# Substitutions in an antibody Fv designed against a bacterial YlxR domain-containing protein

The target was a bacterial YlxR domain-containing protein, with this sequence: MLRKKQVTKNWNKNRSESLSTVKKIPQRQCVGCQQMKSKKEMIRVLHTAENEFILDPTGKKSGRGAYICPDAECLNKAIKNKGLERSFKQAIPKEVYENLQKELAEIENR

The starting Fv, numbered sequentially along each chain, was: VH: QITLKESGPTLVKPTQTLTLTCTFSGFPGSISDDFISWIRQPPGKALEWLALIFGNNLKANNPSLKSRLTVTKDTSKNQVVLTMTNMDPVDTATYYCARMGDSADFDYWGQGTLVTVSS VL: DIQMTQSPSSLSTSVGDRVTITCRASQGISKMLAWYQQKPGKAPKLLIYEASNLHSGVASRFSGSGSGTDFTFTISSLQPEDVATYFCQQTLLFRGTFGQGTKLEIK

Folding the sequences together gives this model.
Amino acid sequence: MLRKKQVTKNWNKNRSESLSTVKKIPQRQCVGCQQMKSKKEMIRVLHTAENEFILDPTGKKSGRGAYICPDAECLNKAIKNKGLERSFKQAIPKEVYENLQKELAEIENR
Amino acid sequence: QITLKESGPTLVKPTQTLTLTCTFSGFPGSISDDFISWIRQPPGKALEWLALIFGNNLKANNPSLKSRLTVTKDTSKNQVVLTMTNMDPVDTATYYCARMGDSADFDYWGQGTLVTVSS
Amino acid sequence: DIQMTQSPSSLSTSVGDRVTITCRASQGISKMLAWYQQKPGKAPKLLIYEASNLHSGVASRFSGSGSGTDFTFTISSLQPEDVATYFCQQTLLFRGTFGQGTKLEIK
Repeated sequence: MLRKKQVTKNWNKNRSESLSTVKKIPQRQCVGCQQMKSKKEMIRVLHTAENEFILDPTGKKSGRGAYICPDAECLNKAIKNKGLERSFKQAIPKEVYENLQKELAEIENR
Repeated sequence: QITLKESGPTLVKPTQTLTLTCTFSGFPGSISDDFISWIRQPPGKALEWLALIFGNNLKANNPSLKSRLTVTKDTSKNQVVLTMTNMDPVDTATYYCARMGDSADFDYWGQGTLVTVSS
Repeated sequence: DIQMTQSPSSLSTSVGDRVTITCRASQGISKMLAWYQQKPGKAPKLLIYEASNLHSGVASRFSGSGSGTDFTFTISSLQPEDVATYFCQQTLLFRGTFGQGTKLEIK
């Protein structure tokens, strides 16, 4: 009587051990379109201690941050809905928004 | 230990396209998460930032050169490639690839390759 | 763009002397400034990041200070191997801009 038991099941570490050692990349809400996305899919808008508002591609610079999709549509939505002002708890001058729009336009998305 | 190395032609004629490859070794895992920049230095002059490629195929080019630059990443080969069109003698420089650190500084540099643009 | 202006453009001094190089940004950049050493025919080497933090493996005679627009790089006691050109870089924007450099020589 021939039985085919050629499949060796490896009783390896369960999925909970793998999840406990490798964490998912945190998600953030885009302040423009309101979608939850991985931080790697977005660009951080950073408010520095010297009151500058800049794009922070690494996401690692010191300061308060908010996330947007790296496209003009989401930045424009964030300006129009005042999402950035709510995130930073202050008014943001038009010139600052214009500088952010200029900097974002230099970034090509796939 | 992380290392970077530039490769490509050292002599290019005016109007030709330059293609340079940056090859990485010693990175933990794939270079898909690393931020890689191209920077050049004309002889005796300041460093000039050319391009940055970062997360999920996002990239940025020096706006004064934007129409001439293309940067791509091939994670399967641990390579980043710079293409620069319409070369001119003023583009003669040492070309470096470098990794951007968490503070937007450049903590690892290749040795550089001198590219001479001459008839 | 943010312009970085270094002073002096060149400096000649003696072994053991204190060396001071300054860098000025055209706008406030907080502490977001790096310093590099470049020896002839070599790539730049990161010495200092975020104005004052010594990069790993860098000798303690190198230091940096400043915030806003005015930054200082110091070598406390010049050594023969410190002959190089030194550059600052603003790291506020991802399109970092570099100072024109200070060429340091020994008398």

All structures and changes in binding described here came from computational prediction, and none was measured in the laboratory.

## CDR-H2 and the CDR3 loops

Trial 1 combined H:p.Lys59Thr + L:p.Arg95Ser (H: and L: mark the binder's heavy and light chains; target residues carry no prefix). H:Lys59 had formed a backbone-to-backbone hydrogen bond with Glu108, and L:Arg95 had formed salt bridges with Glu103 and Glu106. The variant ranked far lower than the starting design, and no reliable pose emerged. Removing a positive charge beside an acidic helix may have contributed, although neither substitution was tested alone.

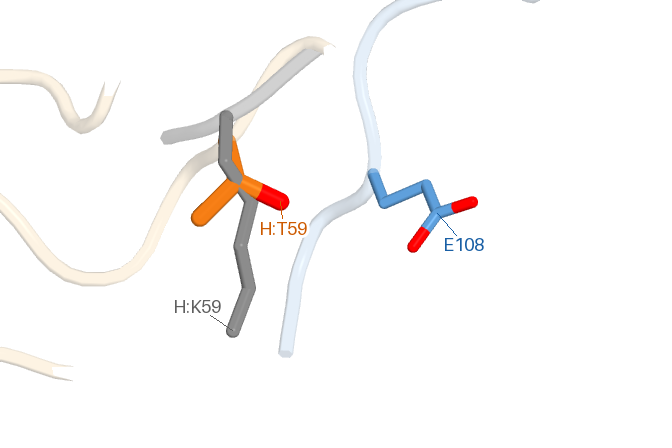
H:p.Lys59Thr beside target Glu108, with the old side chain in gray, the new one in orange and the target in blue. Dashes in these pictures mark polar contacts in a single prediction; the text counts only contacts that most of the models share.

In trial 2, H:p.Leu58Ile changed a CDR-H2 residue that lay against Pro70, Ile107 and Asn109. The substitution was predicted to be very harmful, and the Fv could no longer be placed with confidence. Because leucine and isoleucine are alike in size and hydrophobicity, shape was the likely cause: isoleucine branches next to the backbone, where this site may have little room.

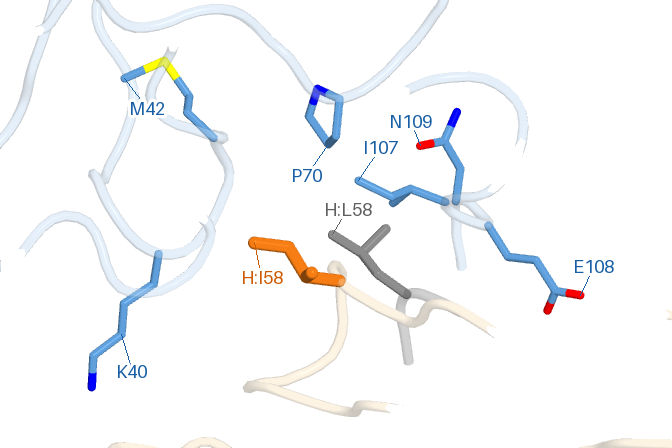
H:p.Leu58Ile among target Met42, Pro70, Ile107 and Asn109.

Trial 3, H:p.Leu58Asp + L:p.Ser30Ala, replaced the same leucine along with a CDR-L1 serine that hydrogen-bonded to Glu50. A much weaker binder was expected, and its position on the target was uncertain. Aspartate would put a charge against nonpolar Pro70 and Ile107, while alanine lacks the serine hydroxyl, so either could have been costly.

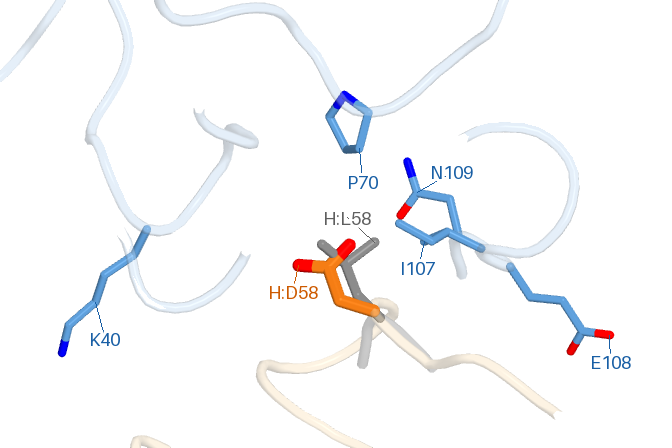
H:p.Leu58Asp, laid onto the earlier design's pose, near target Pro70, Ile107 and Asn109.

Trial 4 introduced H:p.Met100Gln + L:p.Phe94Leu. In CDR-H3, H:Met100 had only grazed Thr58, whereas L:Phe94 in CDR-L3 had rested on Pro57 and Ile107. This pair ranked far below the starting design and gave no dependable model of the complex. Both substitutions reduced nonpolar surface, which may have loosened the packing around Pro57 and Thr58.

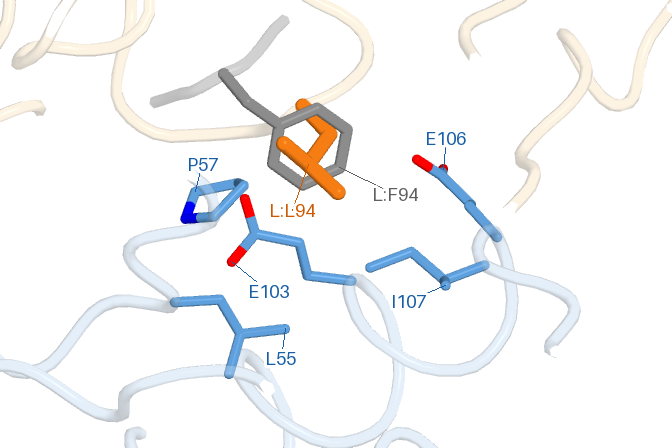
L:p.Phe94Leu with target Leu55, Pro57 and Ile107.

## CDR-L1 and the surface around Glu50 and Lys61

Trial 5 paired H:p.Gly101Asn + L:p.Ser30His. The glycine had made marginal contact with Thr58, and the serine had bonded to Glu50. Together the substitutions were predicted to be strongly harmful. With no trustworthy pose, contacts could not explain the result, although lost flexibility in CDR-H3 and crowding near Glu50 were both plausible.

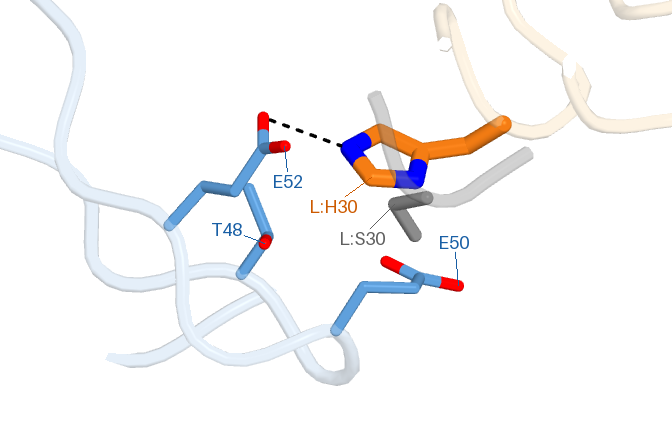
L:p.Ser30His facing target Thr48, Glu50 and Glu52.

In trial 6, L:p.Ser30His + L:p.Met32Ile altered the serine at Glu50 and a methionine that leaned on Lys61. The design ranked much lower, and its binding mode was unresolved. The histidine shared with trial 5 was a possible cause, but the stiffer, branched isoleucine might also have fitted poorly against Lys61.

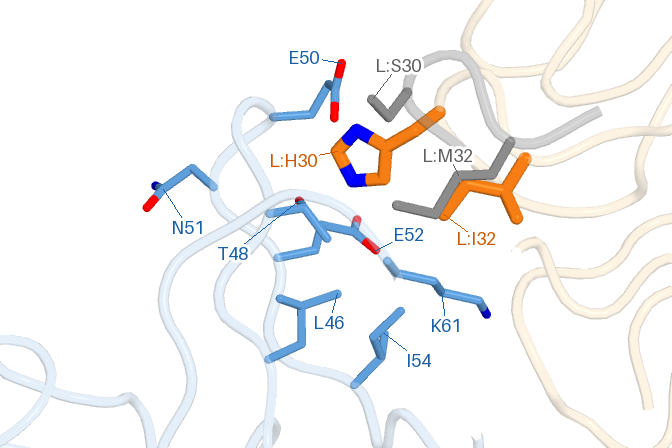
L:p.Ser30His + L:p.Met32Ile with target Thr48, Glu50, Glu52 and Lys61.

Trial 7 changed only the methionine beside Lys61, through L:p.Met32Trp. The variant was expected to be a much stronger binder and became the best design so far. L:Trp32 kept the Lys61 contact, reached Thr48 and hydrogen-bonded to Glu52. Elsewhere, L:Ser30 gained a hydrogen bond to Glu52 and H:Asn57 paired its backbone with that of Arg110, while H:Asn56 lost its bond to the Lys40 backbone. The indole probably suited this site by offering both a broad face for the lysine's aliphatic chain and an NH donor for the glutamate.

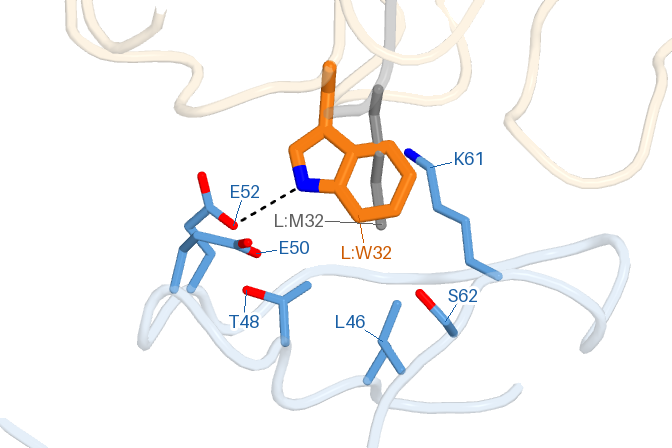
L:p.Met32Trp among target Thr48, Glu50, Glu52 and Lys61.

## The nonpolar patch around Pro57, Pro70 and Ile107

With L:Trp32 carried forward, trial 8 tested L:p.Phe94Leu alone, replacing the ring that covered Pro57 and Ile107. It ranked lower than the best design so far. Leucine still touched both residues and added packing and a backbone hydrogen bond with Glu103, but H:Phe54 lost Ile107 and H:Asn57 lost its bond to Arg110. The larger, flat ring may have supported the neighboring heavy-chain contacts in a way that leucine could not.

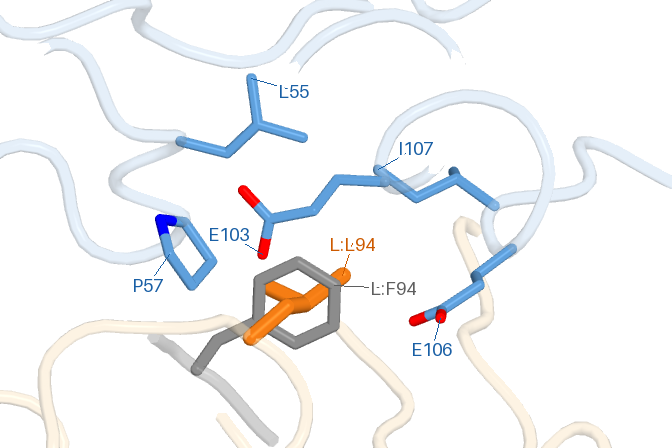
L:p.Phe94Leu beside target Pro57, Glu103 and Ile107.

Trial 9, H:p.Pro28Ser + L:p.Phe94Gln, replaced that phenylalanine and a CDR-H1 proline with no consistent target contact. The combination was predicted to be harmful. Glutamine retained Pro57 but not Ile107, L:Leu92 lost contact with Glu52, and H:Ser28 made no lasting contact. A polar amide was probably a poor cover for this patch, although an indirect effect of removing the proline could not be excluded.

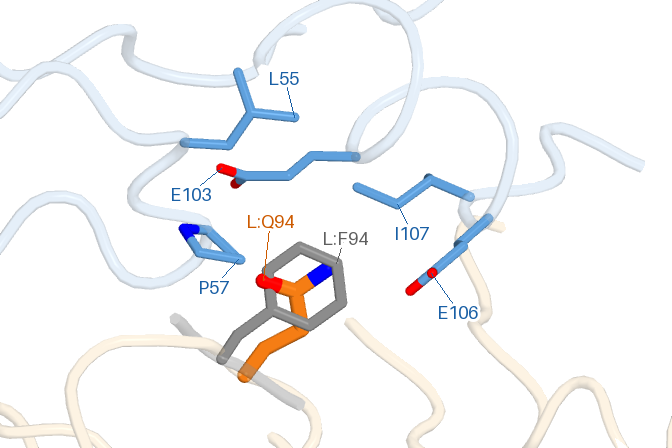
L:p.Phe94Gln near target Leu55, Pro57 and Ile107.

Trial 10 applied H:p.Phe54Ile + L:p.Thr91Asn. H:Phe54 had contacted Pro57 and Ile107, and L:Thr91 had made a backbone hydrogen bond to Lys61. The outcome was a far lower rank. L:Asn91 preserved the bond, but H:Ile54 reached only Pro57, the Fv shifted, and H:Phe35 lost Pro57. These changes suggested that isoleucine was too short to span the patch, without ruling out a cost from the asparagine.

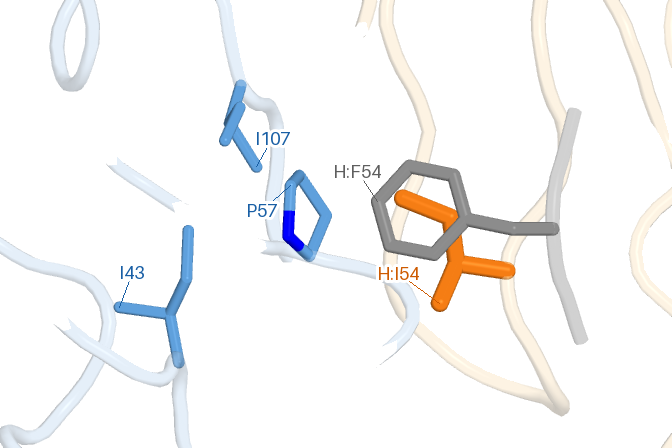
H:p.Phe54Ile with target Ile43, Pro57 and Ile107.

In trial 11, H:p.Phe35His + H:p.Leu58Phe changed a ring lying on Pro57 and Thr58 and a leucine then touching Pro70 and Asn109. The variant was expected to be a weaker binder. H:Phe58 added Met42, Ile43 and Ile107, but H:His35 kept only Thr58. The pose moved, separating H:Phe54 from Ile107 and H:Met100 from Thr58 and breaking the bond between H:Asn57 and Arg110. The rigid new phenyl ring may have gained its contacts at its neighbors' expense, or the more polar histidine may have been unsuited to Pro57.

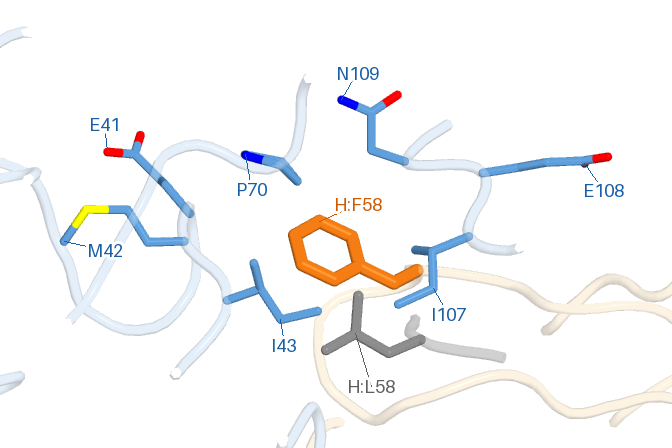
H:p.Leu58Phe among target Met42, Ile43, Pro70, Ile107 and Asn109.

Trial 12 combined H:p.Leu58Met + H:p.Lys59Ser, at the same leucine and at the lysine whose backbone bonded to Glu108. It ranked higher, and both substitutions were carried forward. H:Met58 held Pro70 and Asn109 while extending to Glu41, Met42 and Ile107, and H:Ser59 preserved the backbone bond. A flexible, unbranched, nonpolar chain plausibly fitted where isoleucine, aspartate and phenylalanine had not, although the serine's share of the gain was not isolated.

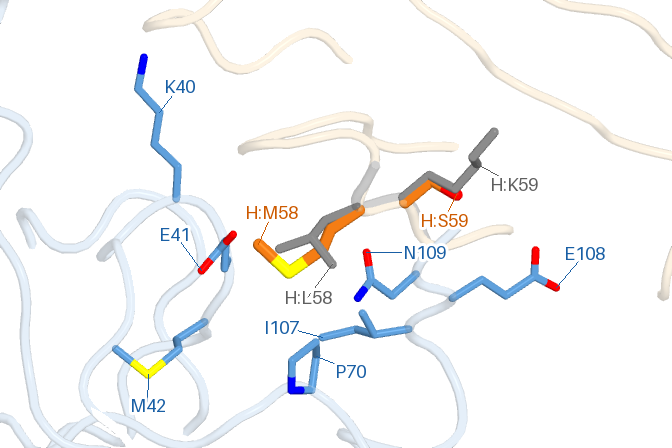
H:p.Leu58Met + H:p.Lys59Ser with target Glu41, Met42, Pro70, Ile107, Glu108 and Asn109.

## The charged sites at Lys40 and Glu106

Trial 13 introduced H:p.Gly55Gln + L:p.Phe94Lys. The glycine had scarcely reached Lys40, and the phenylalanine now lay across Leu55, Pro57 and Ile107. The pair was predicted to be very harmful. H:Gln55 met Lys40, and L:Lys94 formed a salt bridge with Glu106 and a hydrogen bond to the Glu103 backbone, but gave up Leu55. The Fv shifted, H:Ser32 lost its bond to Lys40, and H:Met58 lost Glu41. The new polar contacts may not have repaid the cost of putting a charge on the nonpolar patch.

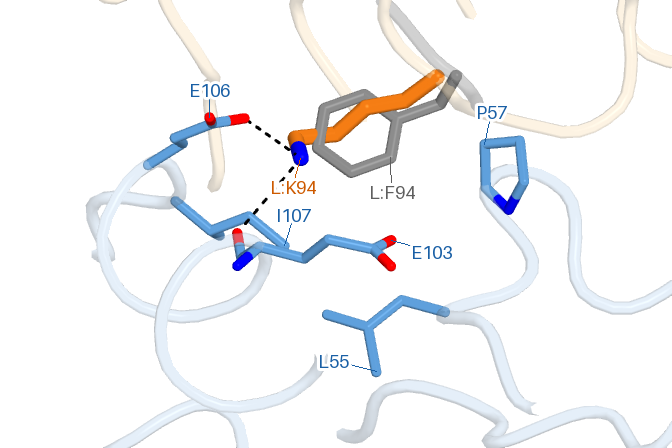
L:p.Phe94Lys beside target Leu55, Pro57, Glu103, Glu106 and Ile107.

In trial 14, H:p.Gly55Trp + L:p.Arg95Ser replaced the glycine near Lys40 and the arginine paired with Glu106. The design ranked below the best design so far. H:Trp55 lay against Lys40 and bonded to its backbone, while L:Ser95 hardly reached Glu106. As in trial 13, H:Ser32 lost its bond to Lys40, and H:Asn56 exchanged its backbone-to-backbone bond for a different bond to the Lys40 backbone. This recurrence suggested that bulk at H:55 disturbed its neighbors, though the missing salt bridge may also have mattered.

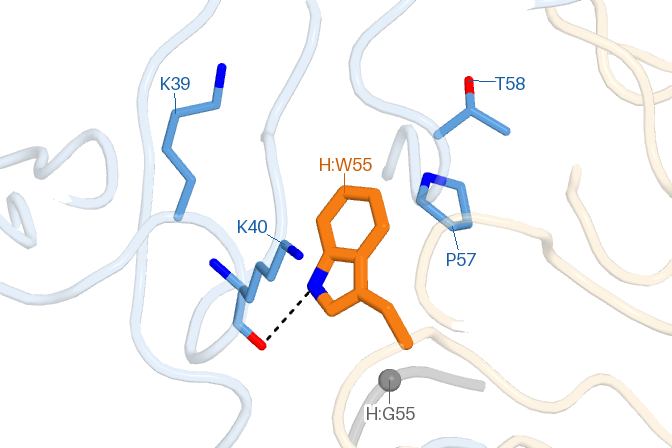
H:p.Gly55Trp near target Lys39, Lys40, Pro57 and Thr58.

Trial 15, H:p.Ser32Asp + H:p.Phe35Ala, changed the CDR-H1 serine that hydrogen-bonded to Lys40 and the ring on Pro57 and Thr58. The pair was predicted to be helpful and was retained. H:Asp32 packed against Lys40 without a modelled salt bridge, H:Ala35 only brushed Pro57 and Thr58, and L:Arg95 lost its hold on Glu106. The contacts did not readily explain the gain. General attraction between the aspartate and Lys40, or relief of crowding at H:35, might have contributed.

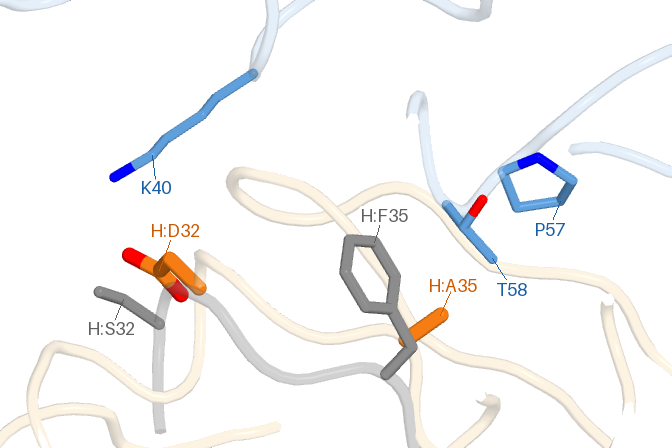
H:p.Ser32Asp + H:p.Phe35Ala with target Lys40, Pro57 and Thr58.

## The acidic edge at Glu50 and Glu52

Trial 16 tested L:p.Ser30Phe, at the serine that touched Glu50 and hydrogen-bonded to Glu52. A weaker binder was expected. The ring contacted both glutamates but could not replace the hydrogen bond. In addition, L:Lys31 lost its packing and salt bridge with Glu50, and L:Trp32 lost Thr48. A small polar residue probably served both to bond with this edge and to let the rest of CDR-L1 approach it.

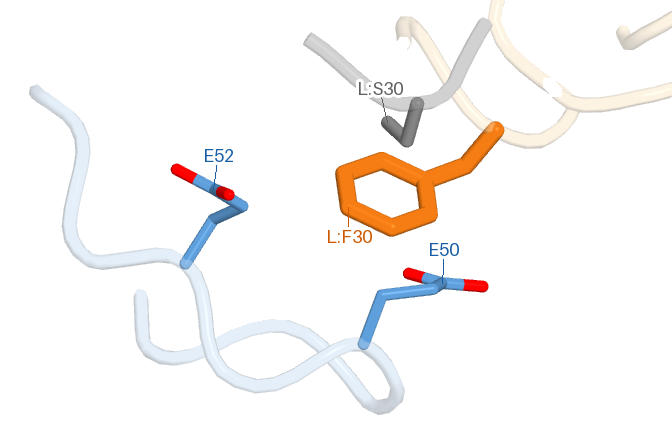
L:p.Ser30Phe facing target Glu50 and Glu52.

Trial 17 paired L:p.Ser30Arg + L:p.Leu92Asp, changing the same serine and a leucine that lay on Glu52 and Ile54 and made a backbone bond to Lys61. The variant ranked far lower. L:Asp92 kept the backbone bond but lost the packing and brought a negative charge close to Glu52. L:Arg30 touched Glu50 without forming a salt bridge, and L:Lys31 and L:Trp32 suffered the same losses as in trial 16, although L:Arg95 regained its bridge to Glu106. Charge repulsion likely compounded the crowding of CDR-L1.

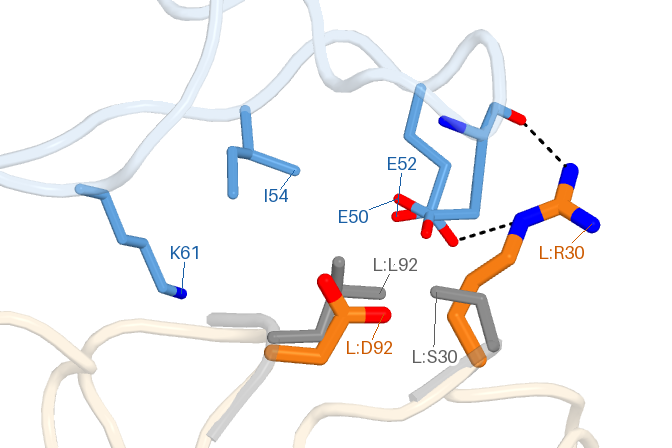
L:p.Ser30Arg + L:p.Leu92Asp with target Glu50, Glu52, Ile54 and Lys61.

## CDR-H2 between Lys40 and Pro57

In trial 18, H:p.Phe54Asp + H:p.Asn56Glu replaced the ring spanning Ile43, Pro57 and Ile107 and the asparagine that lay against Lys40, bonded backbone to backbone. The design was expected to be a much weaker binder, and no credible pose was obtained. Any attraction to Lys40 was probably outweighed by exchanging an aromatic ring for a carboxylate on a nonpolar surface, though the effects were not separated.

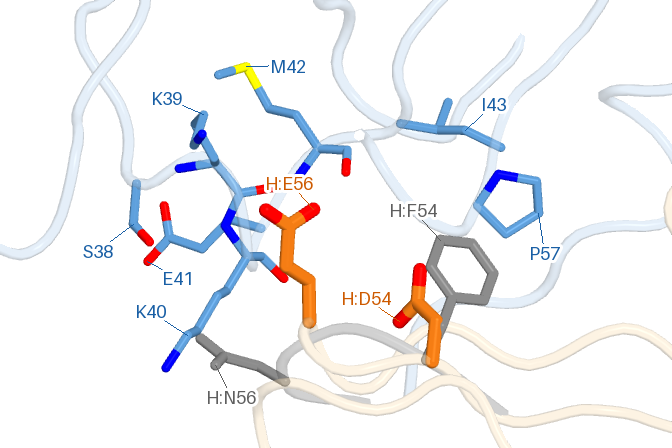
H:p.Phe54Asp + H:p.Asn56Glu, laid onto the earlier design's pose, near target Lys40, Ile43 and Pro57.

## The whole interface

The best design overall came from trial 15 and carried H:p.Ser32Asp + H:p.Phe35Ala + H:p.Leu58Met + H:p.Lys59Ser + L:p.Met32Trp. It ranked far higher than the starting design, and its interface was predicted with confidence.

Its sequence was: VH: QITLKESGPTLVKPTQTLTLTCTFSGFPGSIDDDAISWIRQPPGKALEWLALIFGNNMSANNPSLKSRLTVTKDTSKNQVVLTMTNMDPVDTATYYCARMGDSADFDYWGQGTLVTVSS VL: DIQMTQSPSSLSTSVGDRVTITCRASQGISKWLAWYQQKPGKAPKLLIYEASNLHSGVASRFSGSGSGTDFTFTISSLQPEDVATYFCQQTLLFRGTFGQGTKLEIK

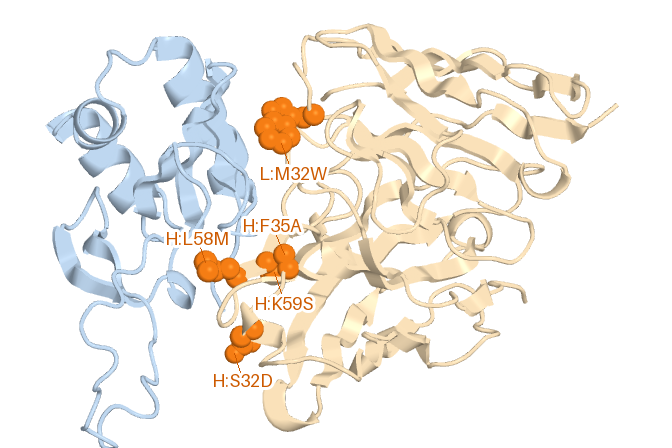
The whole final complex, with the target in pale blue, the binder in pale orange and the side chains that differ from the start as orange spheres.

The predictions favored aromatic cover of the target's Pro57 and Ile107 by H:Phe54 and L:Phe94, with a flexible, nonpolar methionine at H:58 reaching Met42 and Pro70. At the acidic edge they favored tryptophan at L:32, the only substitution predicted to help on its own, supported by a small polar L:Ser30, a positive L:Lys31 at Glu50 and a nonpolar L:Leu92 at Ile54.

Around these sites, H:Asp32 and H:Asp33 faced Lys40, and L:Arg95 paired with Glu103. Backbone hydrogen bonds tied H:Asn56, H:Asn57 and H:Ser59 to Lys40, Arg110 and Glu108, respectively, and L:Thr91 and L:Leu92 to Lys61. The four heavy-chain substitutions were favored only in pairs, so their individual value remained uncertain.

The predictions argued against branching next to the backbone at H:58, replacing the ring at L:94 and adding bulk at L:30. Less directly, paired substitutions argued against losing the ring at H:54, enlarging H:Gly55, putting charge on the nonpolar patch and placing an acid beside Glu52. Overall, they favored side chains that matched the local shape and chemistry, since extra contacts at one position often came with losses nearby and a lower rank.